# Nanobody substitutions against the bacterial ribonuclease VapC

Target, ribonuclease VapC: MRVLLDTSVIVPALRGQQTLWERLQDVESAYLCVPVLAELLTGALRASNPPEAIAAVRQFASRFPPVLPCDEQTAALYAEIESHLRQQGTPIPVNDLWIAAVARQHHLLLATRDAHYERIPQLQVEVW

Starting nanobody, numbered sequentially along the chain: QVQLVESGGGLVQAGGSLRLSCAASGRTFSIPAMGWFRQAPGKERESVAAINLIDGKTHYADSVKGRFTISRDNSKNTVYLQMNSLKPEDTAVYYCAAGTSFSFGGAKDYGYWGQGTQVTVSS

The two are predicted to dock like this:
């Protein structure tokens, strides 16, 4: 399977937990997207030693293909997902909408610790 | 599906130096830790050094601290073992290993292994 990694599965790995790495043994390929990288860098800027934390984030990201951007197709999918969830009365955070849109755009399974993504139509989700 | 290839072994006089290399290929994105093990004839394989490929933290066996240095070249998916002040008791087959554990553990914590490279230290 081809996966998009959400921030929630990455942060524990940066803290030395094994779960992400064990799960990655069974995937064909893994990807990061810009909204996830932004969350990781934001967290690194708040760390006790920001230069070291930023370096660890960039080193982690360098192990994967180029970070997937948001473009016009992403925006269209974002709008579709947001409208669907608003009509159901189950909104999710803005960054999570962008992450879900990138996953749908590229037909990637979203690997996350957050089950709220499971409400999103035409999105394969695995809670890790 | 990670392949590890060691190089740099050989014969050296006591007090000398060698640098071992381990090139990783395949699905290296899933491997956060690499290390070196060694096995002398008739002995158990033992941990020598380990490195966390994300944050760069290292660990060493007491018998090699201050003499051996593990390092990584991120752009080449390669780790190195610089071995200085070599002693006859360092004579062994040296193995590169890779795994998902960040702790300085035994061989069972590593899922991928190279074929080994011989290091012989003459007195």
């Amino acid at each position: 399977m081809r996966v998009l990694l959400d921030t929630s599965v990455i942060v524990p790995a940066l803290r030395g937990q094994q779960t992400l790495w064990e799960r990655l043994q069974d995937v064909e390929s893994a990807y990061l997207c810009v909204p996830v990288l932004a969350e990781l860098l934001t967290g690194a800027l708040r760390a006790s030693n920001p230069p070291e934390a930023i370096a660890a984030v960039r080193q982690f990201a360098s192990r994967f293909p180029p970070v997937l951007p948001c473009d016009e197709q992403t925006a269209a999918l974002y709008a579709e997902i947001e409208s669907h969830l608003r009509q159901q009365g189950t909104p999710i955070p803005v960054n999570d909408l962008w992450i879900a849109a990138v996953a749908r755009q590229h037909h990637l399974l979203l690997a996350t610790r957050d089950a709220h993504y499971e409400r999103i139509p035409q999105l394969q989700v695995e809670v890790w | 599906q990670v392949q590890l290839v060691e190089s740099g072994g050989g014969l050296v006089q006591a007090g000398g130096s060698l640098r071992l290399s381990c090139a990783a290929s395949g699905r290296t994105f899933s491997i956060p830790a690499m290390g070196w093990f060694r096995q002398a004839p008739g002995k158990e394989r033992e941990s020598v050094a380990a490195i966390n490929l994300i944050d760069g933290k290292t660990h060493y066996a007491d018998s090699v601290k201050g003499r051996f240095t593990i390092s990584r070249d991120n752009s080449k998916n390669t780790v190195y073992l610089q071995m200085n002040s070599l002693k006859p008791e360092d004579t062994a087959v040296y193995y590169c290993a890779a795994g998902t554990s960040f702790s300085f553990g035994g061989a069972k914590d590593y899922g991928y292994w190279g074929q080994g490279t011989q290091v012989t230290v003459s007195s």

All structures and effects described here are model predictions that have not been checked by experiment.

## Trial 1: p.Arg27Lys + p.Phe29Trp

With these CDR1 substitutions, computed binding goes up. Lys27 preserves the arginine's hydrogen bonds to the backbone of target Leu24, Gln25 and Val27. Trp29 keeps the phenylalanine's packing against target Leu24, Val27, Arg63 and Phe64, extends it to target Glu28, Ser29 and Ala30, and adds a backbone hydrogen bond to Arg63. The larger ring plausibly covers this patch more fully, although its effect is not isolated. This variant becomes the working design.

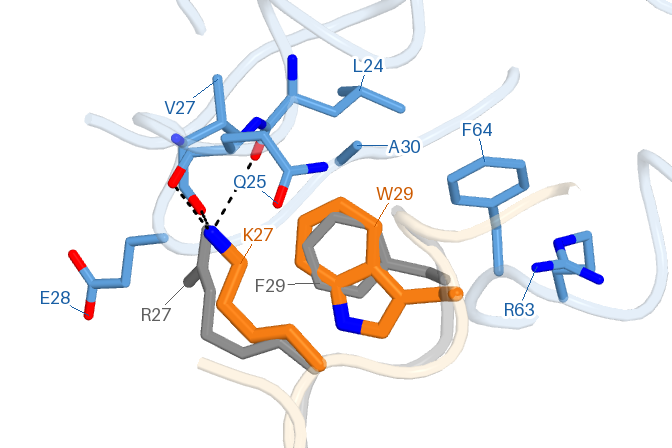
p.Arg27Lys + p.Phe29Trp near target Leu24, Gln25, Arg63 and Phe64, with old side chains gray, new ones orange and target residues blue. Each close-up shows one of several predicted models, with close polar atoms joined by dashes; some don't hold up in repeat predictions, and the text doesn't count them.

## Trial 2: p.Ile31Thr + p.Pro32Leu

Changing these CDR1 neighbors gives a much poorer predicted binder, with no reliable placement on the target. In the working design, the Ile31 backbone hydrogen-bonds to target Arg63, and Pro32 rests against target Trp21. Removing the rigid proline or making position 31 polar may unsettle the loop. Neither substitution is kept.

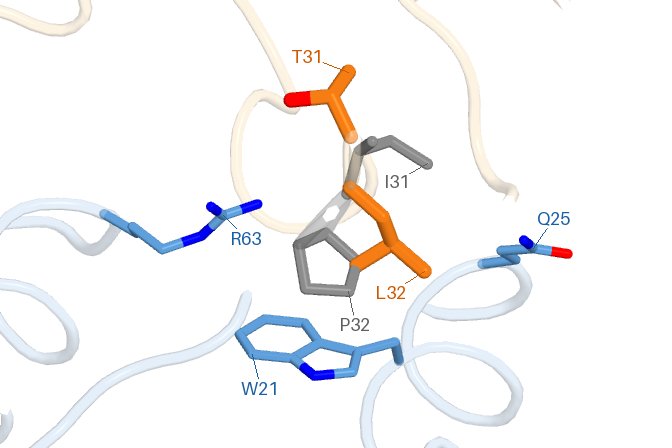
p.Ile31Thr + p.Pro32Leu beside target Trp21, Gln25 and Arg63.

## Trial 3: p.Trp29Ser + p.Lys57Arg

The modelled interaction gets far weaker with this CDR1 and CDR2 pair, and the binding pose becomes uncertain. Binder Lys57 has no persistent target contact, so suspicion falls on position 29: serine cannot replace the broad ring surface lying against target Leu24, Arg63 and Phe64. The working design stands.

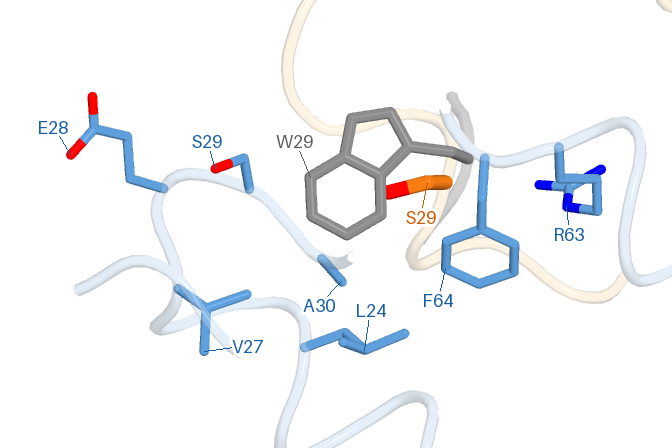
p.Trp29Ser among target Leu24, Val27, Arg63 and Phe64.

## Trial 4: p.Ile31Ala + p.Pro32Phe

Computed binding drops sharply when CDR1 takes alanine and phenylalanine here, leaving no dependable pose. Although an aromatic ring could in principle stack on target Trp21, phenylalanine lacks proline's backbone constraint, while alanine removes most of the bulk of binder Ile31. Either could distort the loop, and both are discarded.

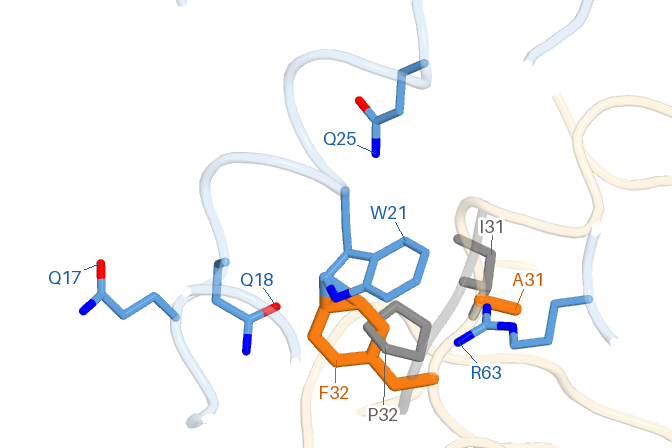
p.Ile31Ala + p.Pro32Phe near target Gln18, Trp21 and Arg63.

## Trial 5: p.Ile31Asp + p.Leu53Val

These CDR1 and CDR2 substitutions are expected to hurt badly, and the complex cannot be modelled with confidence. Binder Leu53 only grazes target Gln59 and Arg63. Aspartate might seem a partner for Arg63, but binder Ile31 bonds to it through the backbone, and its side chain may instead support the loop. The pair is dropped.

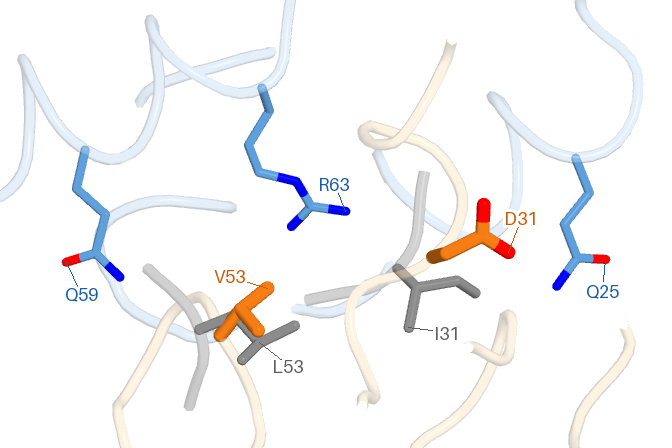
p.Ile31Asp + p.Leu53Val with target Gln25, Gln59 and Arg63.

## Trial 6: p.Trp29Phe + p.Thr100Ser

Restoring phenylalanine in CDR1 while placing serine in CDR3 makes computed binding go down. Phe29 loses the packing on target Glu28 and Ala30 and the backbone bond to Arg63. Ser100 still meets target Trp21 but, lacking threonine's methyl group, no longer packs against Glu22 or Gln25. Binder Lys27 also loses its bonds to target Leu24 and Gln25. Both smaller side chains appear to loosen the fit, and neither is retained.

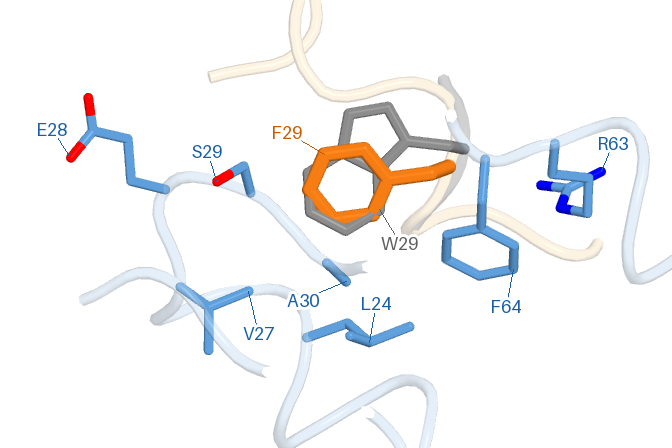
p.Trp29Phe against target Leu24, Glu28, Ala30, Arg63 and Phe64.

## Trial 7: p.Thr100Asn + p.Phe102Tyr

This CDR3 variant is a far poorer predicted binder, without a credible pose. In the working design, Thr100 packs against target Trp21, Glu22 and Gln25, and Phe102 against Gly16 and Trp21. Both replacements add polarity, which may suit the face of Trp21 poorly. The working design is unchanged.

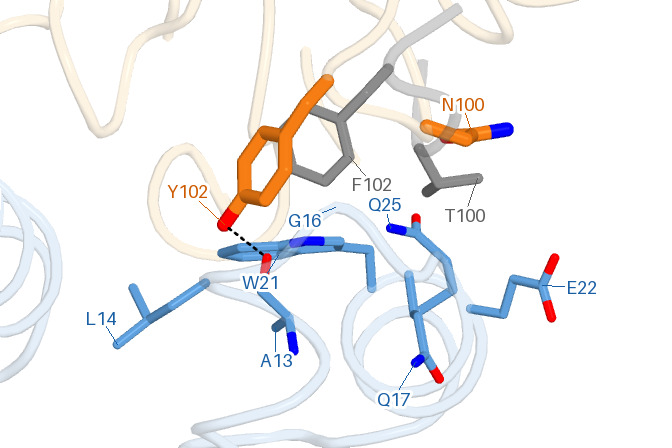
p.Thr100Asn + p.Phe102Tyr around target Gly16, Trp21, Glu22 and Gln25.

## Trial 8: p.Ser30Ala + p.Phe102Pro

Alanine in CDR1 and proline in CDR3 make the modelled interaction stronger. Ala30 keeps the backbone hydrogen bond to target Gln25 but gives up serine's side-chain bond and its packing on Leu24. Pro102 stays against target Gly16 and trades Trp21 for Gln18, to which binder Ser101 now hydrogen-bonds. Binder Trp29 loses contact with target Val27 and Glu28. Proline may hold CDR3 in a shape that offsets these losses. Both substitutions are carried forward.

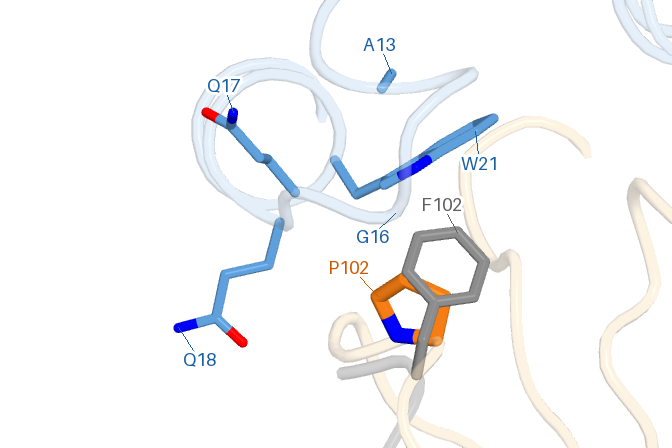
p.Phe102Pro next to target Gly16, Gln17, Gln18 and Trp21.

## Trial 9: p.Ala30Val + p.Ile31Gln

With valine and glutamine in CDR1, computed binding falls steeply and no pose is trustworthy. Binder Ala30 and Ile31 make backbone bonds to target Gln25 and Arg63, respectively. A branched side chain at 30 or a polar one at 31 could shift that backbone out of register. Neither is adopted.

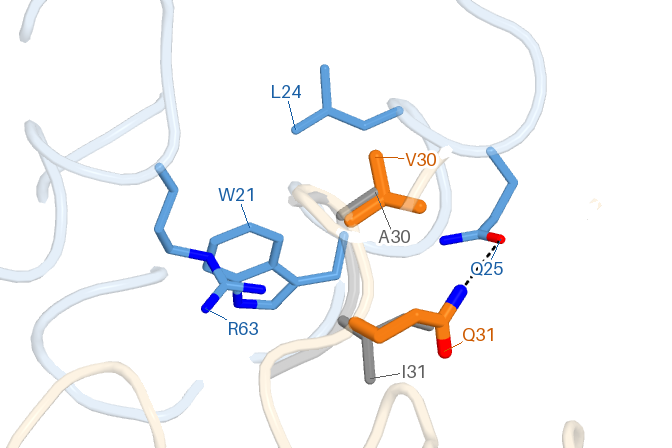
p.Ala30Val + p.Ile31Gln near target Leu24, Gln25 and Arg63.

## Trial 10: p.Ser101Asp + p.Ser103Asn

These CDR3 substitutions give a better predicted binder. Asp101 packs against target Gln18 but loses serine's hydrogen bond to it. Asn103 hydrogen-bonds to the backbone of target Gly16, where serine had no lasting contact, probably because the amide reaches farther. Elsewhere, binder Trp29, Ala30 and Ile54 gain packing on target Glu28, Leu24 and Ala56, respectively. The contributions cannot be separated, and both substitutions enter the working design.

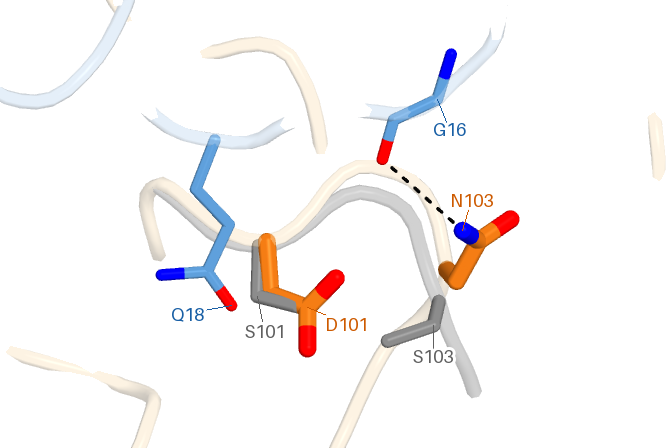
p.Ser101Asp + p.Ser103Asn beside target Gly16 and Gln18.

## Trial 11: p.Asp55Ser + p.Lys108Ser

Computed binding is essentially unchanged with serines at these CDR2 and CDR3 positions. Neither site contacts the target consistently before or after, which probably explains why removing the charges matters little. The working design keeps Asp55 and Lys108.

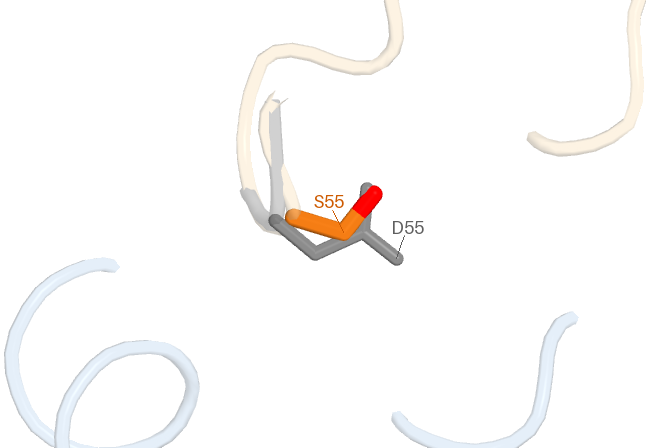
p.Asp55Ser, with no target residue near enough to be drawn.

## Trial 12: p.Ile31Tyr + p.Thr100Ser

This CDR1 and CDR3 combination is expected to hurt. Tyr31 preserves the backbone bond to target Arg63, so the pose can accommodate a bulky residue here. Ser100 keeps target Trp21 and gains a hydrogen bond to Gln18, but loses Gln25. Binder Trp29 loses its backbone bond to Arg63, while new packing appears between Trp29 and target Val27 and between binder Leu53 and Arg63. These mixed changes do not clearly explain the decline. The pair is set aside.

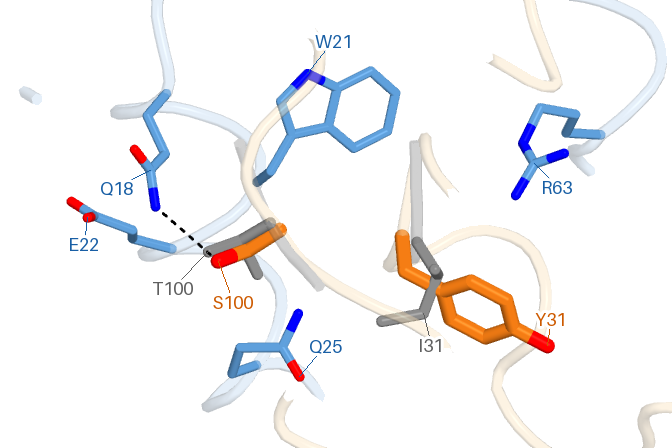
p.Ile31Tyr + p.Thr100Ser with target Gln18, Trp21, Gln25 and Arg63.

## Trial 13: p.Pro32Leu + p.Pro102Leu

Replacing these CDR1 and CDR3 prolines with leucine makes the modelled interaction much weaker and the placement unreliable. In the working design both touch target Trp21, and Pro102 also lies along Gly16, Gln17 and Gln18. Leucine is nonpolar too, so shape or loop rigidity probably matters beyond hydrophobicity. Both prolines stay.

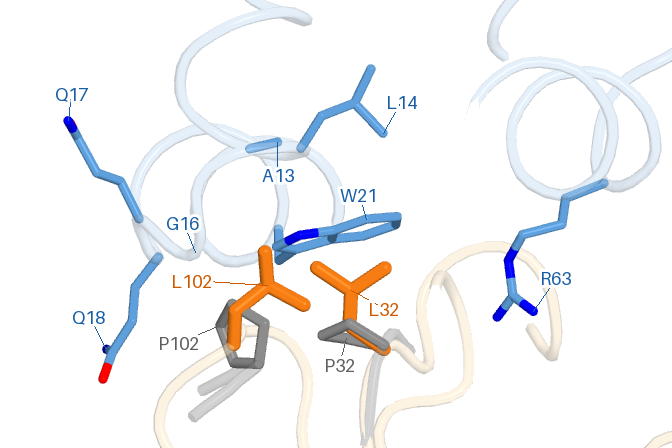
p.Pro32Leu + p.Pro102Leu, overlaid on the earlier design's pose, near target Gly16, Gln18 and Trp21.

## Trial 14: p.Ala30Ile + p.Asp101Gly

Isoleucine in CDR1 and glycine in CDR3 yield a poorer predicted binder. Ile30 still packs on target Leu24 but loses the backbone bond to Gln25, and Gly101, lacking a side chain, only brushes Gln18 and Trp21. Binder Lys27 and Trp29 lose their bonds to target Leu24 and Arg63, and binder Thr100 leaves Trp21. New contacts from binder Gln1 to target Gln25 and from Trp29 to target Val27 apparently do not compensate. The working design is retained.

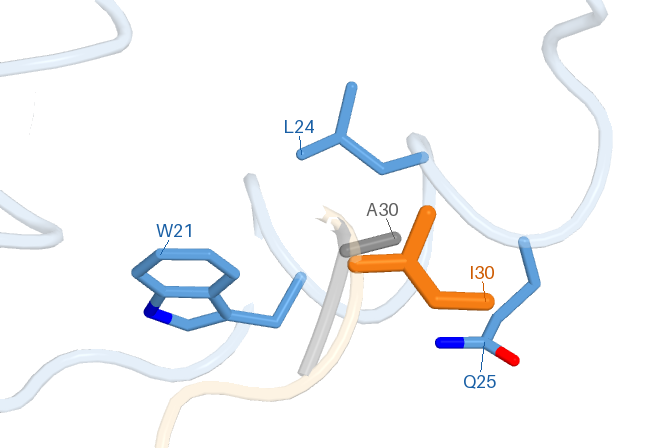
p.Ala30Ile beside target Trp21, Leu24 and Gln25.

## Trial 15: p.Leu53Tyr + p.Tyr112Asn

Computed binding goes down with this CDR2 and CDR3 pair. Tyr53 packs on target Arg63 and forms a backbone hydrogen bond with Gln59, residues that leucine scarcely reaches. The shorter Asn112, however, loses tyrosine's hydrogen bond to target Gln25, which may outweigh that gain. Neither substitution is carried forward.

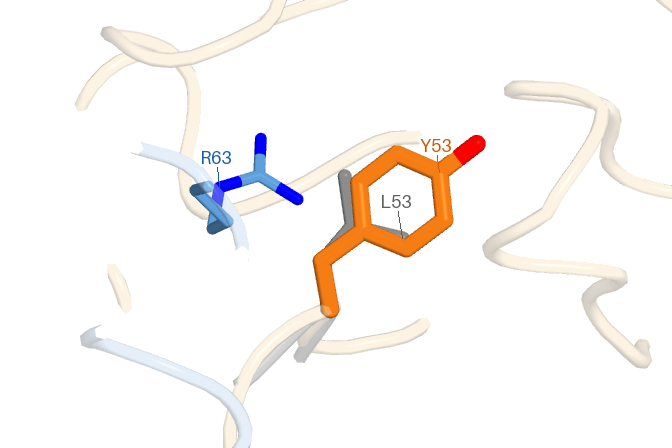
p.Leu53Tyr next to target Arg63.

## The final design and what the predictions favor

The best design overall comes from trial 10 and carries p.Arg27Lys + p.Phe29Trp + p.Ser30Ala + p.Ser101Asp + p.Phe102Pro + p.Ser103Asn. It is a far better predicted binder than the starting nanobody, with a confidently modelled interface.

Final sequence: QVQLVESGGGLVQAGGSLRLSCAASGKTWAIPAMGWFRQAPGKERESVAAINLIDGKTHYADSVKGRFTISRDNSKNTVYLQMNSLKPEDTAVYYCAAGTDPNFGGAKDYGYWGQGTQVTVSS

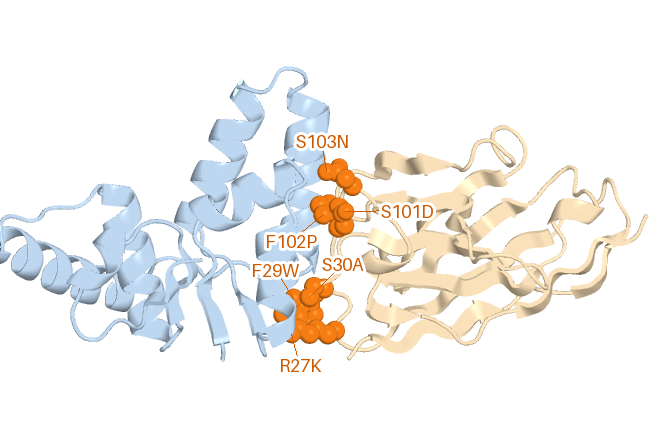
The final complex, with the target pale blue, the binder pale orange and side chains that differ from the start as orange spheres.

Because substitutions come in pairs, preferences at individual positions are inferences. In CDR1, the predictions favor a long basic side chain at 27 to bond with the target backbone around Gln25, and tryptophan at 29 against target Leu24, Arg63 and Phe64. A small residue at 30, followed by Ile31 and Pro32, suits a loop whose backbone bonds to target Gln25 and Arg63.

In CDR3, they favor Thr100 and Pro102 against target Trp21, Asp101 against Gln18, an amide at 103 reaching the Gly16 backbone, and Tyr112 bonding to Gln25. Binder Ile54, on target Trp21, Ala56, Phe60 and Arg63, and framework Asn74, bonded to target Gln59, complete the interface but are never varied. Binder positions 55 and 108 appear tolerant.

The predictions argue against shrinking binder residues 29 or 112, branching at 30, glycine at 101, and replacing Ile31, Pro32 or Thr100. Every variant that alters binder Pro32 loses a reliable pose.